The starting design was a 72-residue minibinder modelled against 7,8-dihydroneopterin aldolase from Nocardioides, resting on the enzyme through its second and third helices and the loop between them.

Target: MTDELTVTGIECFGHHGVFDFERREGQVFVIDLTLGIDTRPAAASDDLADTEHYGLLVDRVKEAVETDPVDLIETLAQRIADVALTGERVEWARVTVHKPDAPIEATFKDVTLSITRHKRTQT

Starting design: SRRAYLLRRIEAEVRKLGPKGRALQLYYEALAANPEPSPEYIAHLRMVFRRRRELQGPEHHPAIDLFLQLVA

This is the structural model for those sequences.
């Protein structure tokens, strides 16, 4: 059981998708991120050195979405999880990618993919 | 020009929204940076803004109507 730190609604502009116009001209993506962490060291010390710098992590997630386009949101979600898991104190990450403006000829509220990834333990 | 007028109007309306207008701000910036968007992108944006208007109902944000005029 770990504590959870969540940042919701990270709005990014990315060029992911299979259509040429998606790649060239882009669309909005929204990211929700949950980090599995142990908050007890930071709570005991009240020292920034003992916590995850989630503000910096959010900046890195935005960069990952805004550069190096991919075809699939599955690939994008995995990339974001990989970024999140570089956090020293992050044991696992849950990533939700929203693509609300997907080029589908229908009315819908959202298109989302959620994944959960655990940091690989060295044995 | 009509494009310049609409972009100024969009910027003003999106600015009123503050943080709630982030997604619209991003589309404004993309359109402002691209003076000749492809016909396929224009058709896509028309679909995007029509969908957003439908989901918000009769009290949709006025910037959406301006976007629809821009991509008409």
């Amino acid at each position: 059981m770990t504590d959870e730190l969540t940042v919701t609604g990270i709005e990014c502009f990315g060029h992911h998708g299979v259509f040429d116009f998606e790649r060239r001209e882009g669309q909005v993506f929204v990211i929700d991120l949950t980090l599995g962490i142990d908050t007890r060291p930071a709570a005991a010390s009240d020292d920034l050195a003992d916590t995850e710098h989630y503000g910096l992590l959010v900046d890195r997630v935005k960069e990952a979405v805004e550069t190096d386009p991919v075809d699939l949101i599955e690939t994008l979600a995995q990339r974001i999880a990989d970024v999140a898991l570089t956090g020293e104190r992050v044991e696992w990450a849950r990533v939700t990618v929203h693509k609300p403006d997907a080029p589908i000829e229908a009315t819908f509220k959202d298109v989302t993919l959620s994944i959960t990834r655990h940091k690989r333990t060295q044995t | 020009s009509r494009r310049a007028y609409l972009l100024r109007r969009i910027e003003a309306e999106v600015r009123k929204l503050g943080p709630k207008g982030r997604a619209l701000q991003l589309y404004y910036e993309a359109l402002a940076a691209n003076p000749e968007p492809s016909p396929e992108y224009i058709a896509h944006l028309r679909m995007v803004f029509r969908r957003r208007r439908e989901l918000q109902g009769p009290e949709h944000h006025p910037a959406i109507d301006l976007f629809l005029q821009l991509v008409a």

In binder helix 2, Leu26 and Tyr27 lay across the target strands bearing Phe13 and Val28. The binder's Ser38 and Tyr41 met the target helix spanning Phe21 to Glu25, while much of helix 3 followed the target loop from Pro100 to Lys109. All structures and binding effects described here were computed, and none is an experimental measurement.

## Mutant 1: L26I

The binder's Leu26 packed against target Glu11, Cys12, Phe13 and Val28. Isoleucine reduced predicted binding. It reached only Phe13 and Val28, suggesting that a side chain branched near the backbone covered this surface less well.

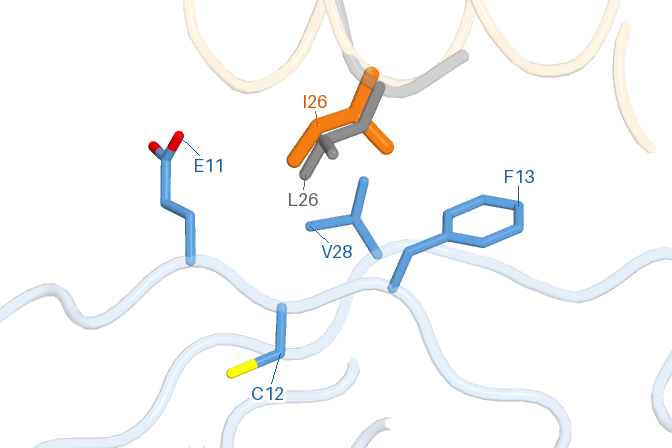
L26I, with the old side chain gray, the new one orange, and target Glu11, Cys12, Phe13 and Val28 blue. Only one of the repeated predictions is pictured each time, with dashes for its possible hydrogen bonds; a bond that most other predictions lack is treated as absent in the text.

## Mutant 2: L26M

The same leucine, lying on the target strands, became methionine. Predicted binding improved, and L26M was carried forward. Methionine touched the same residues as leucine, so its flexible, unbranched chain may simply have fitted them better. An unfavorable approach of binder Arg22 to target Lys62 also disappeared.

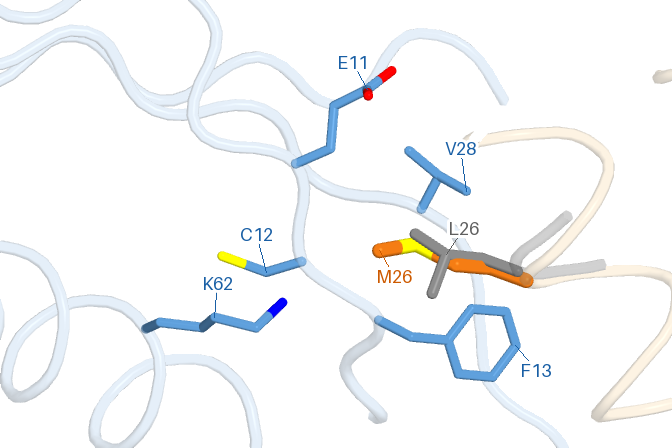
L26M beside target Glu11, Cys12, Phe13, Val28 and Lys62.

## Mutant 3: M47F

In helix 3 of the best design so far, Met47 rested on target Glu105. With phenylalanine there, predicted binding was sharply reduced. The ring still touched Glu105, and although binder Ser38 lost a hydrogen bond to target Glu25, the contacts did not explain so large a drop.

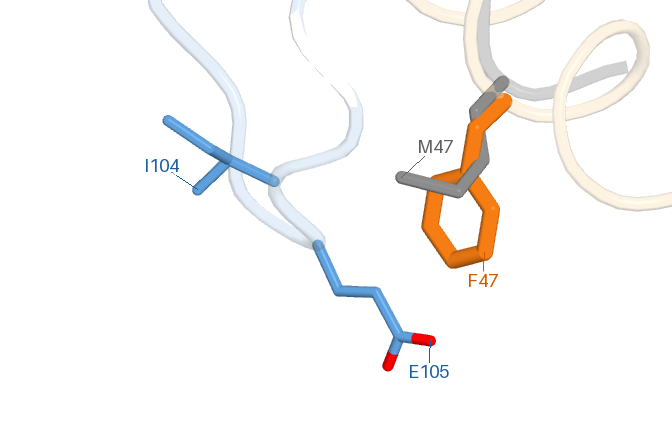
M47F near target Ile104 and Glu105.

## Mutant 4: R51K

Arg51, in binder helix 3, hydrogen-bonded to the target backbone at Pro100 and Ile104 and leaned on Phe108. Lysine left predicted binding essentially unchanged and was not adopted. It kept only the Pro100 bond, so a long, positively charged donor may have been enough for this loop's backbone carbonyls.

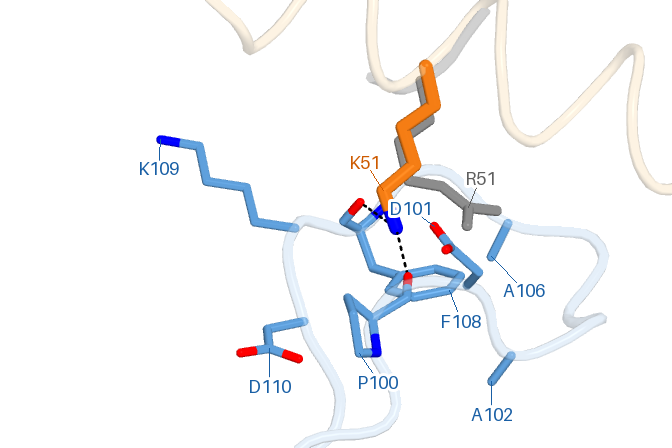
R51K among target residues including Pro100, Ala102 and Phe108.

## Mutant 5: R52N

The neighboring binder residue, Arg52, formed a salt bridge with target Asp101. Replacing it with asparagine greatly reduced predicted binding. The short, neutral amide hardly reached Asp101, making the lost charge pair the likely cause.

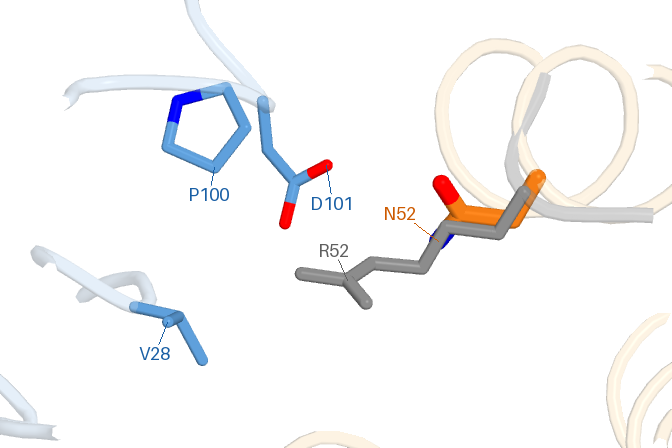
R52N with target Val28, Pro100 and Asp101.

## Mutant 6: H44F

His44, in binder helix 3, touched target Phe21 and Pro103 and hydrogen-bonded to the Asp101 backbone. Phenylalanine improved predicted binding, so H44F joined L26M. The new ring gave up that bond but packed against target Phe21, Gln27, Asp101 and Pro103, while binder Arg51 and Glu54 gained hydrogen bonds to the target loop. A nonpolar ring probably suited its aromatic and proline neighbors better.

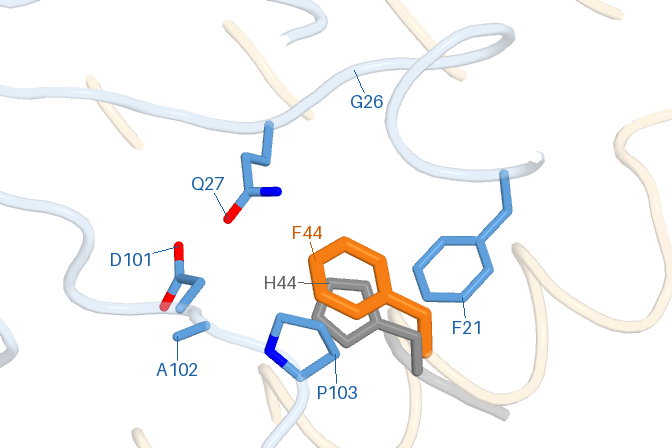
H44F amid target Phe21, Gln27, Asp101 and Pro103.

## Mutant 7: Y27G+R51L

The binder's Tyr27 contacted target Phe13, Gln27, Val28 and Asp101, hydrogen-bonding to Asp101 and the Val28 backbone, while binder Arg51 bonded to the target loop's backbone. Changing them to glycine and leucine severely reduced predicted binding. The binder could no longer be placed reliably. Both substitutions removed hydrogen-bonding groups, and either could have been responsible.

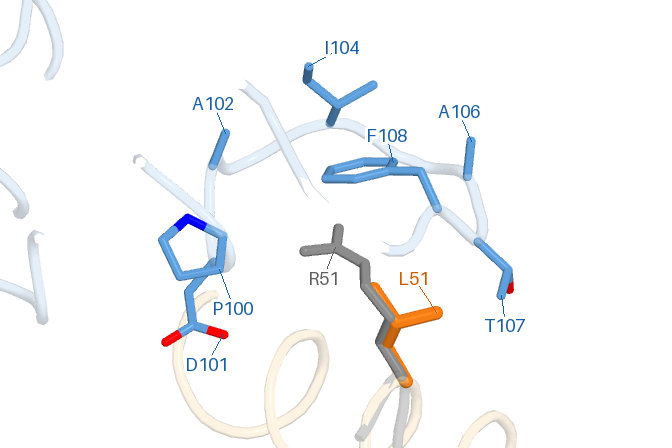
R51L laid onto the earlier design's pose, near target Pro100, Ala102, Ile104 and Ala106.

## Mutant 8: A30M

Ala30, in binder helix 2, touched target Phe13. Predicted binding was about the same with methionine, and alanine stayed. The longer chain also reached target Glu25, but that extra contact apparently added little.

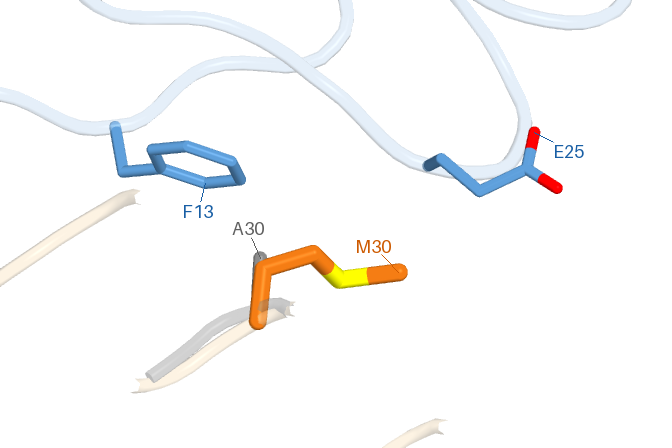
A30M next to target Phe13 and Glu25.

## Mutant 9: E40Y+E54M

At opposite ends of binder helix 3, Glu40 lay against target Phe21, and Glu54 hydrogen-bonded to target Thr107. Tyrosine and methionine together brought a large reduction in predicted binding. No dependable arrangement of the complex emerged, leaving the cause unresolved.

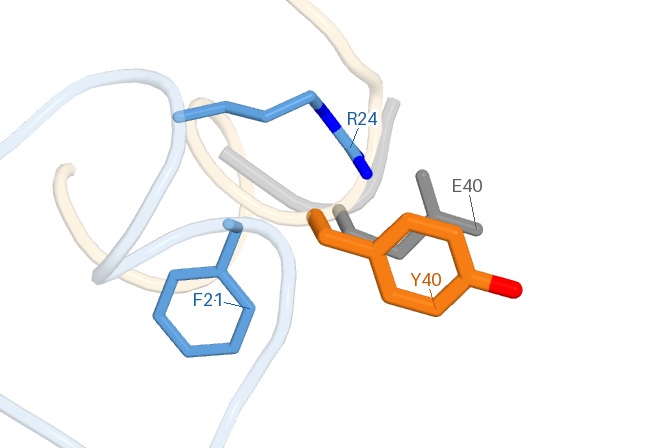
E40Y superimposed on the earlier design's pose, beside target Phe21 and Arg24.

## Mutant 10: S38H

In the binder's loop, Ser38 hydrogen-bonded to target Glu25 through both side chain and backbone. Histidine made no appreciable difference to predicted binding and was not retained. It preserved the backbone bond and rested on target Arg24, perhaps offsetting the lost side-chain bond.

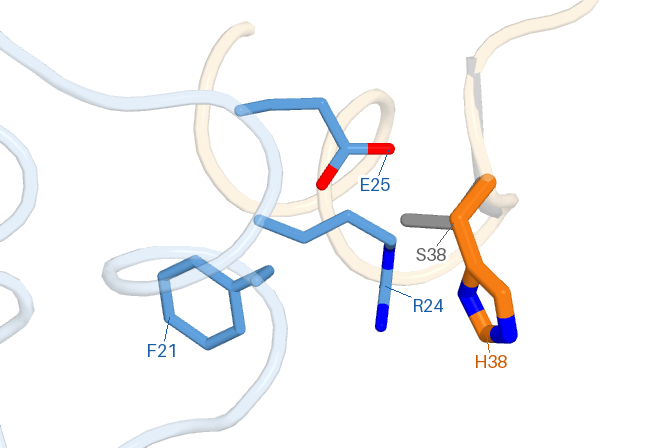
S38H facing target Phe21, Arg24 and Glu25.

## Mutant 11: V48Y

Val48, midway along binder helix 3, sat against target Asp101. Predicted binding was greatly reduced by tyrosine, and the binder's position became uncertain. The large ring may have crowded a site where binder Tyr27, Phe44 and Arg52 already converged.

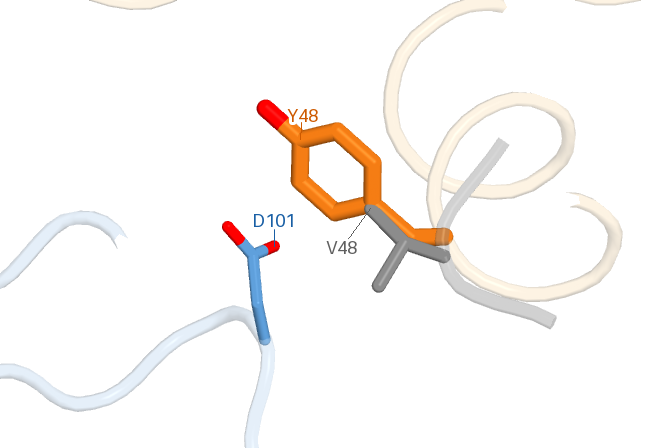
V48Y beside target Asp101.

## Mutant 12: Y27L+F44L

Leucine replaced both binder Tyr27, which linked the target strands to Asp101, and binder Phe44, which spanned target Phe21 and Pro103. The pair strongly reduced predicted binding, and the model found no trustworthy placement. Lost aromatic packing and hydrogen bonding were plausible causes, though the substitutions could not be judged separately.

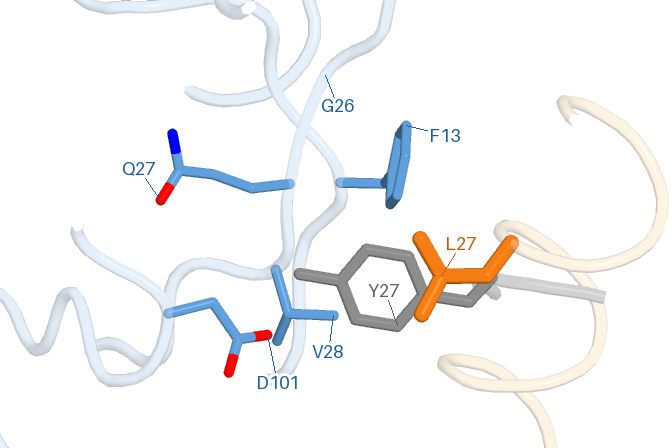
Y27L from Y27L+F44L, with target Phe13, Gln27, Val28 and Asp101.

## Mutant 13: Y27L+Y41I

The same substitution at binder Tyr27 was paired with isoleucine at Tyr41, which touched target Phe21 and Glu25 and hydrogen-bonded to the Gly26 backbone. Predicted binding was reduced by a wide margin. Binder Leu27 only grazed the target, while Ile41 kept its packing partners but lost the bond. Together, these shorter aliphatic chains seemed to lack the reach and hydroxyl groups of tyrosine.

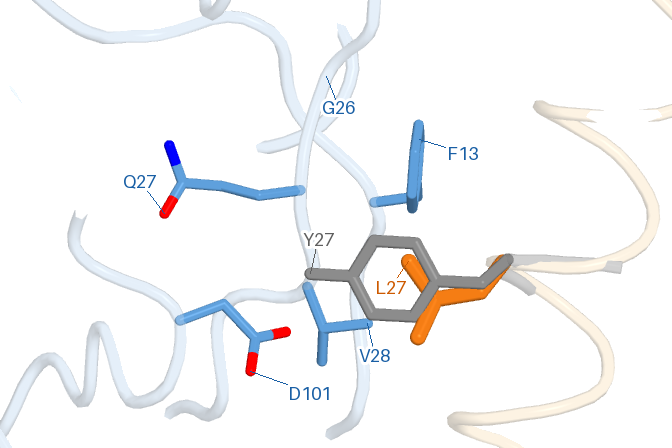
Y27L from Y27L+Y41I, with target Phe13, Gly26, Val28 and Asp101.

## Mutant 14: Q25Y+Q69A

The binder's Gln25, in helix 2, and Gln69, in helix 4, had no consistent contact with the target. Tyrosine and alanine at these positions improved predicted binding, and both entered the best design so far. Neither engaged the target steadily, so contacts did not explain the gain. One or both may have stabilized the binder's own fold.

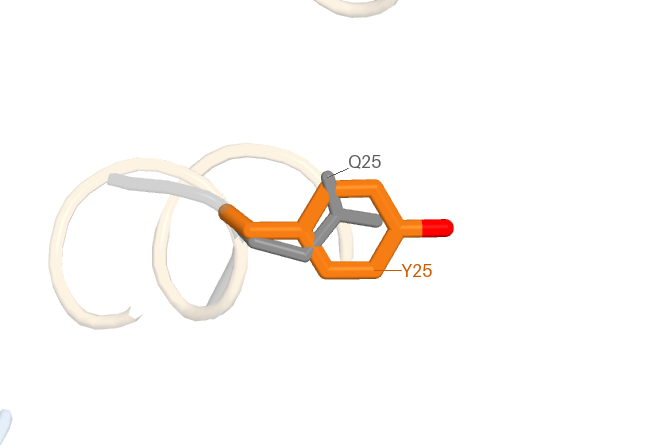
Q25Y, with no target residue close enough to be drawn.

## Mutant 15: S38T

Binder Ser38 now hydrogen-bonded to both Arg24 and Glu25 of the target. A change to threonine reduced predicted binding. The Glu25 bonds survived, but the Arg24 bond was lost without the packing that histidine had offered, which may explain the cost.

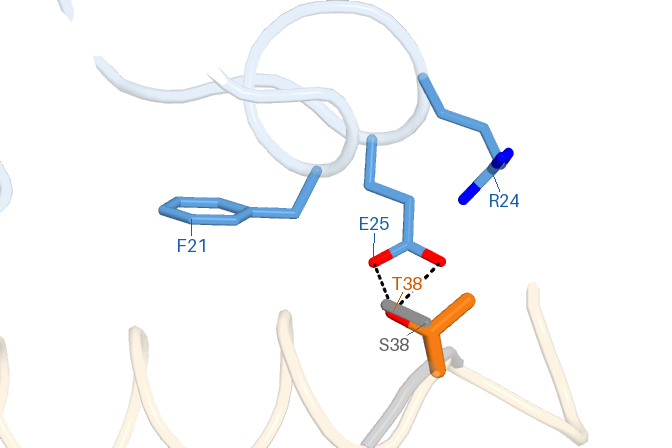
S38T near target Phe21, Arg24 and Glu25.

## Mutant 16: M26W+L55I

Binder Met26 covered target Glu11, Cys12, Phe13 and Val28, and Leu55, in helix 3, touched target Lys109. Predicted binding was reduced when they became tryptophan and isoleucine. Ile55 still met Lys109, but Trp26 missed Val28, and binder Ser38 lost its bonds to target Glu25. The bulky ring may have shifted the binder, although its effect was not isolated.

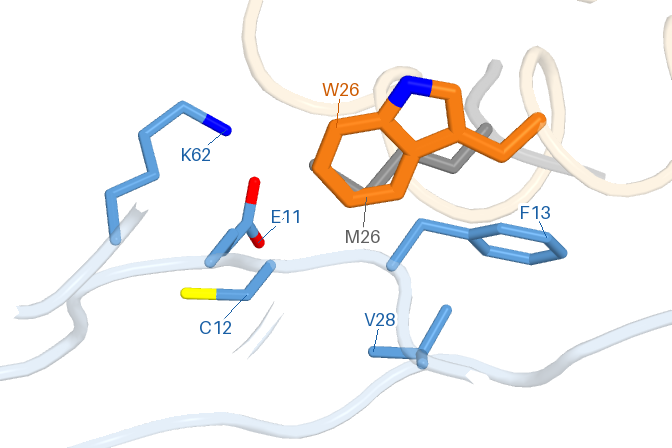
M26W against target Glu11, Cys12, Phe13 and Val28.

## Mutant 17: S38W

Tryptophan replaced binder Ser38, the hydrogen-bonding partner of target Arg24 and Glu25. A steep reduction in predicted binding followed. Like histidine, tryptophan lay on Arg24 and kept the backbone bond, but binder Met26, Tyr41 and Met47 each lost packing. Its greater bulk probably disturbed the wider interface.

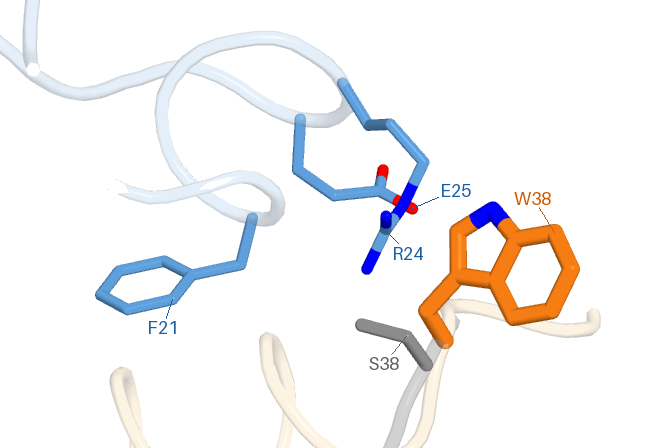
S38W alongside target Phe21, Arg24 and Glu25.

## Mutant 18: Y27K+R51M

Binder Tyr27, bonded to target Val28 and Asp101, became lysine, while binder Arg51, bonded to the target backbone at Ala102, Ile104 and Ala106, became methionine. This drastically reduced predicted binding and left no reliable binding geometry. Losing the ring and the arginine's donors together probably removed too much anchoring.

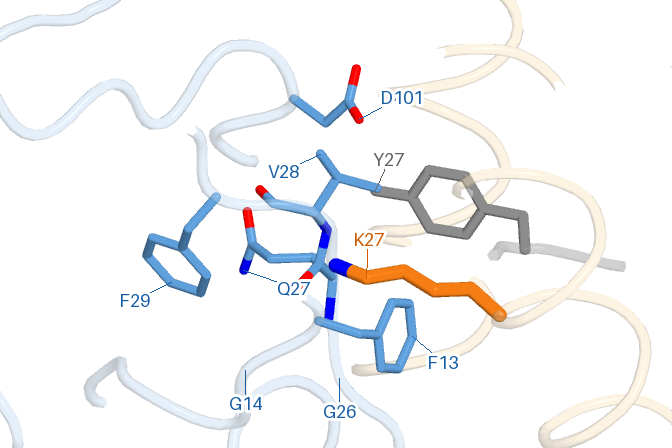
Y27K overlaid on the earlier design's pose, near target Phe13, Gln27, Val28 and Asp101.

## Mutant 19: E40D+R52N

Aspartate replaced binder Glu40, which touched target Phe21, and asparagine replaced binder Arg52, the partner of target Asp101. The combination reduced predicted binding. Asn52 made no lasting target contact, while Asp40 kept Phe21 and gained a salt bridge to target Arg24, though close to the negatively charged Glu25. That bridge may have softened the large loss seen with R52N alone, but the parent designs differed.

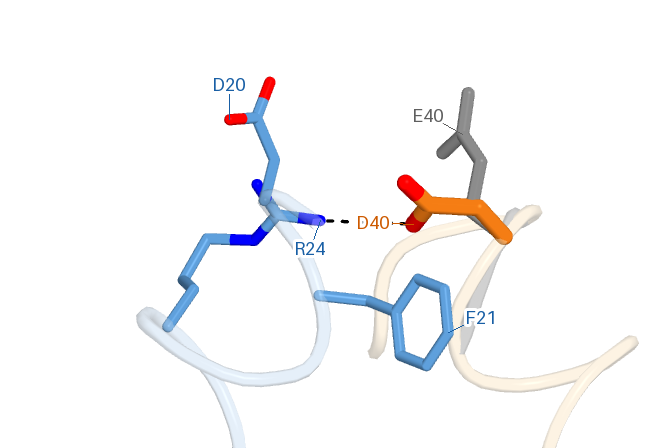
E40D with target Asp20, Phe21 and Arg24.

## The final design and what the target favors

The best design overall was mutant 14, carrying Q25Y+L26M+H44F+Q69A. Its predicted binding was greatly improved over the start, and its interface was modelled with confidence.

Final design: SRRAYLLRRIEAEVRKLGPKGRALYMYYEALAANPEPSPEYIAFLRMVFRRRRELQGPEHHPAIDLFLALVA

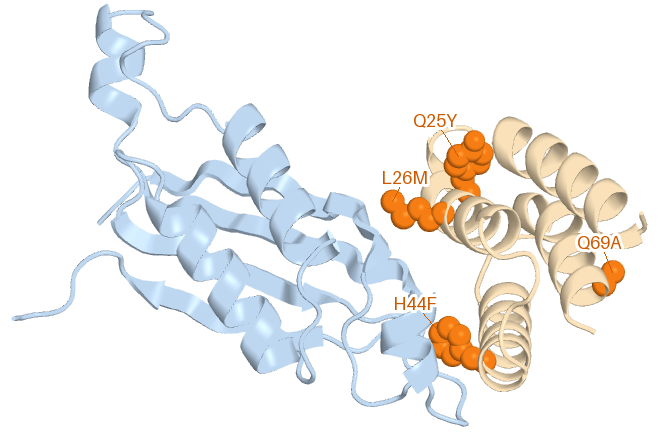
The final complex, with the target pale blue, the binder pale orange, and side chains that differ from the start as orange spheres.

The predictions favored a binder that surrounded target Asp101 with a hydrogen-bonding Tyr27, an aromatic Phe44, a compact Val48 and a salt-bridging Arg52. Every mutant lacking Tyr27 fared much worse, although each also carried another substitution. On the target strands, flexible methionine did best at binder position 26. Against the target helix, the favored design kept a small, polar Ser38, with histidine tolerated, and Tyr41, which was never changed alone. Along the target loop, binder position 51 accepted either arginine or lysine as a positively charged donor.

The predictions argued against large rings at binder positions 47 and 48, threonine or tryptophan at 38, isoleucine at 26, and a short, neutral residue at 52. They also favored Tyr25 and Ala69 as a pair, so binder positions away from the interface deserved attention too.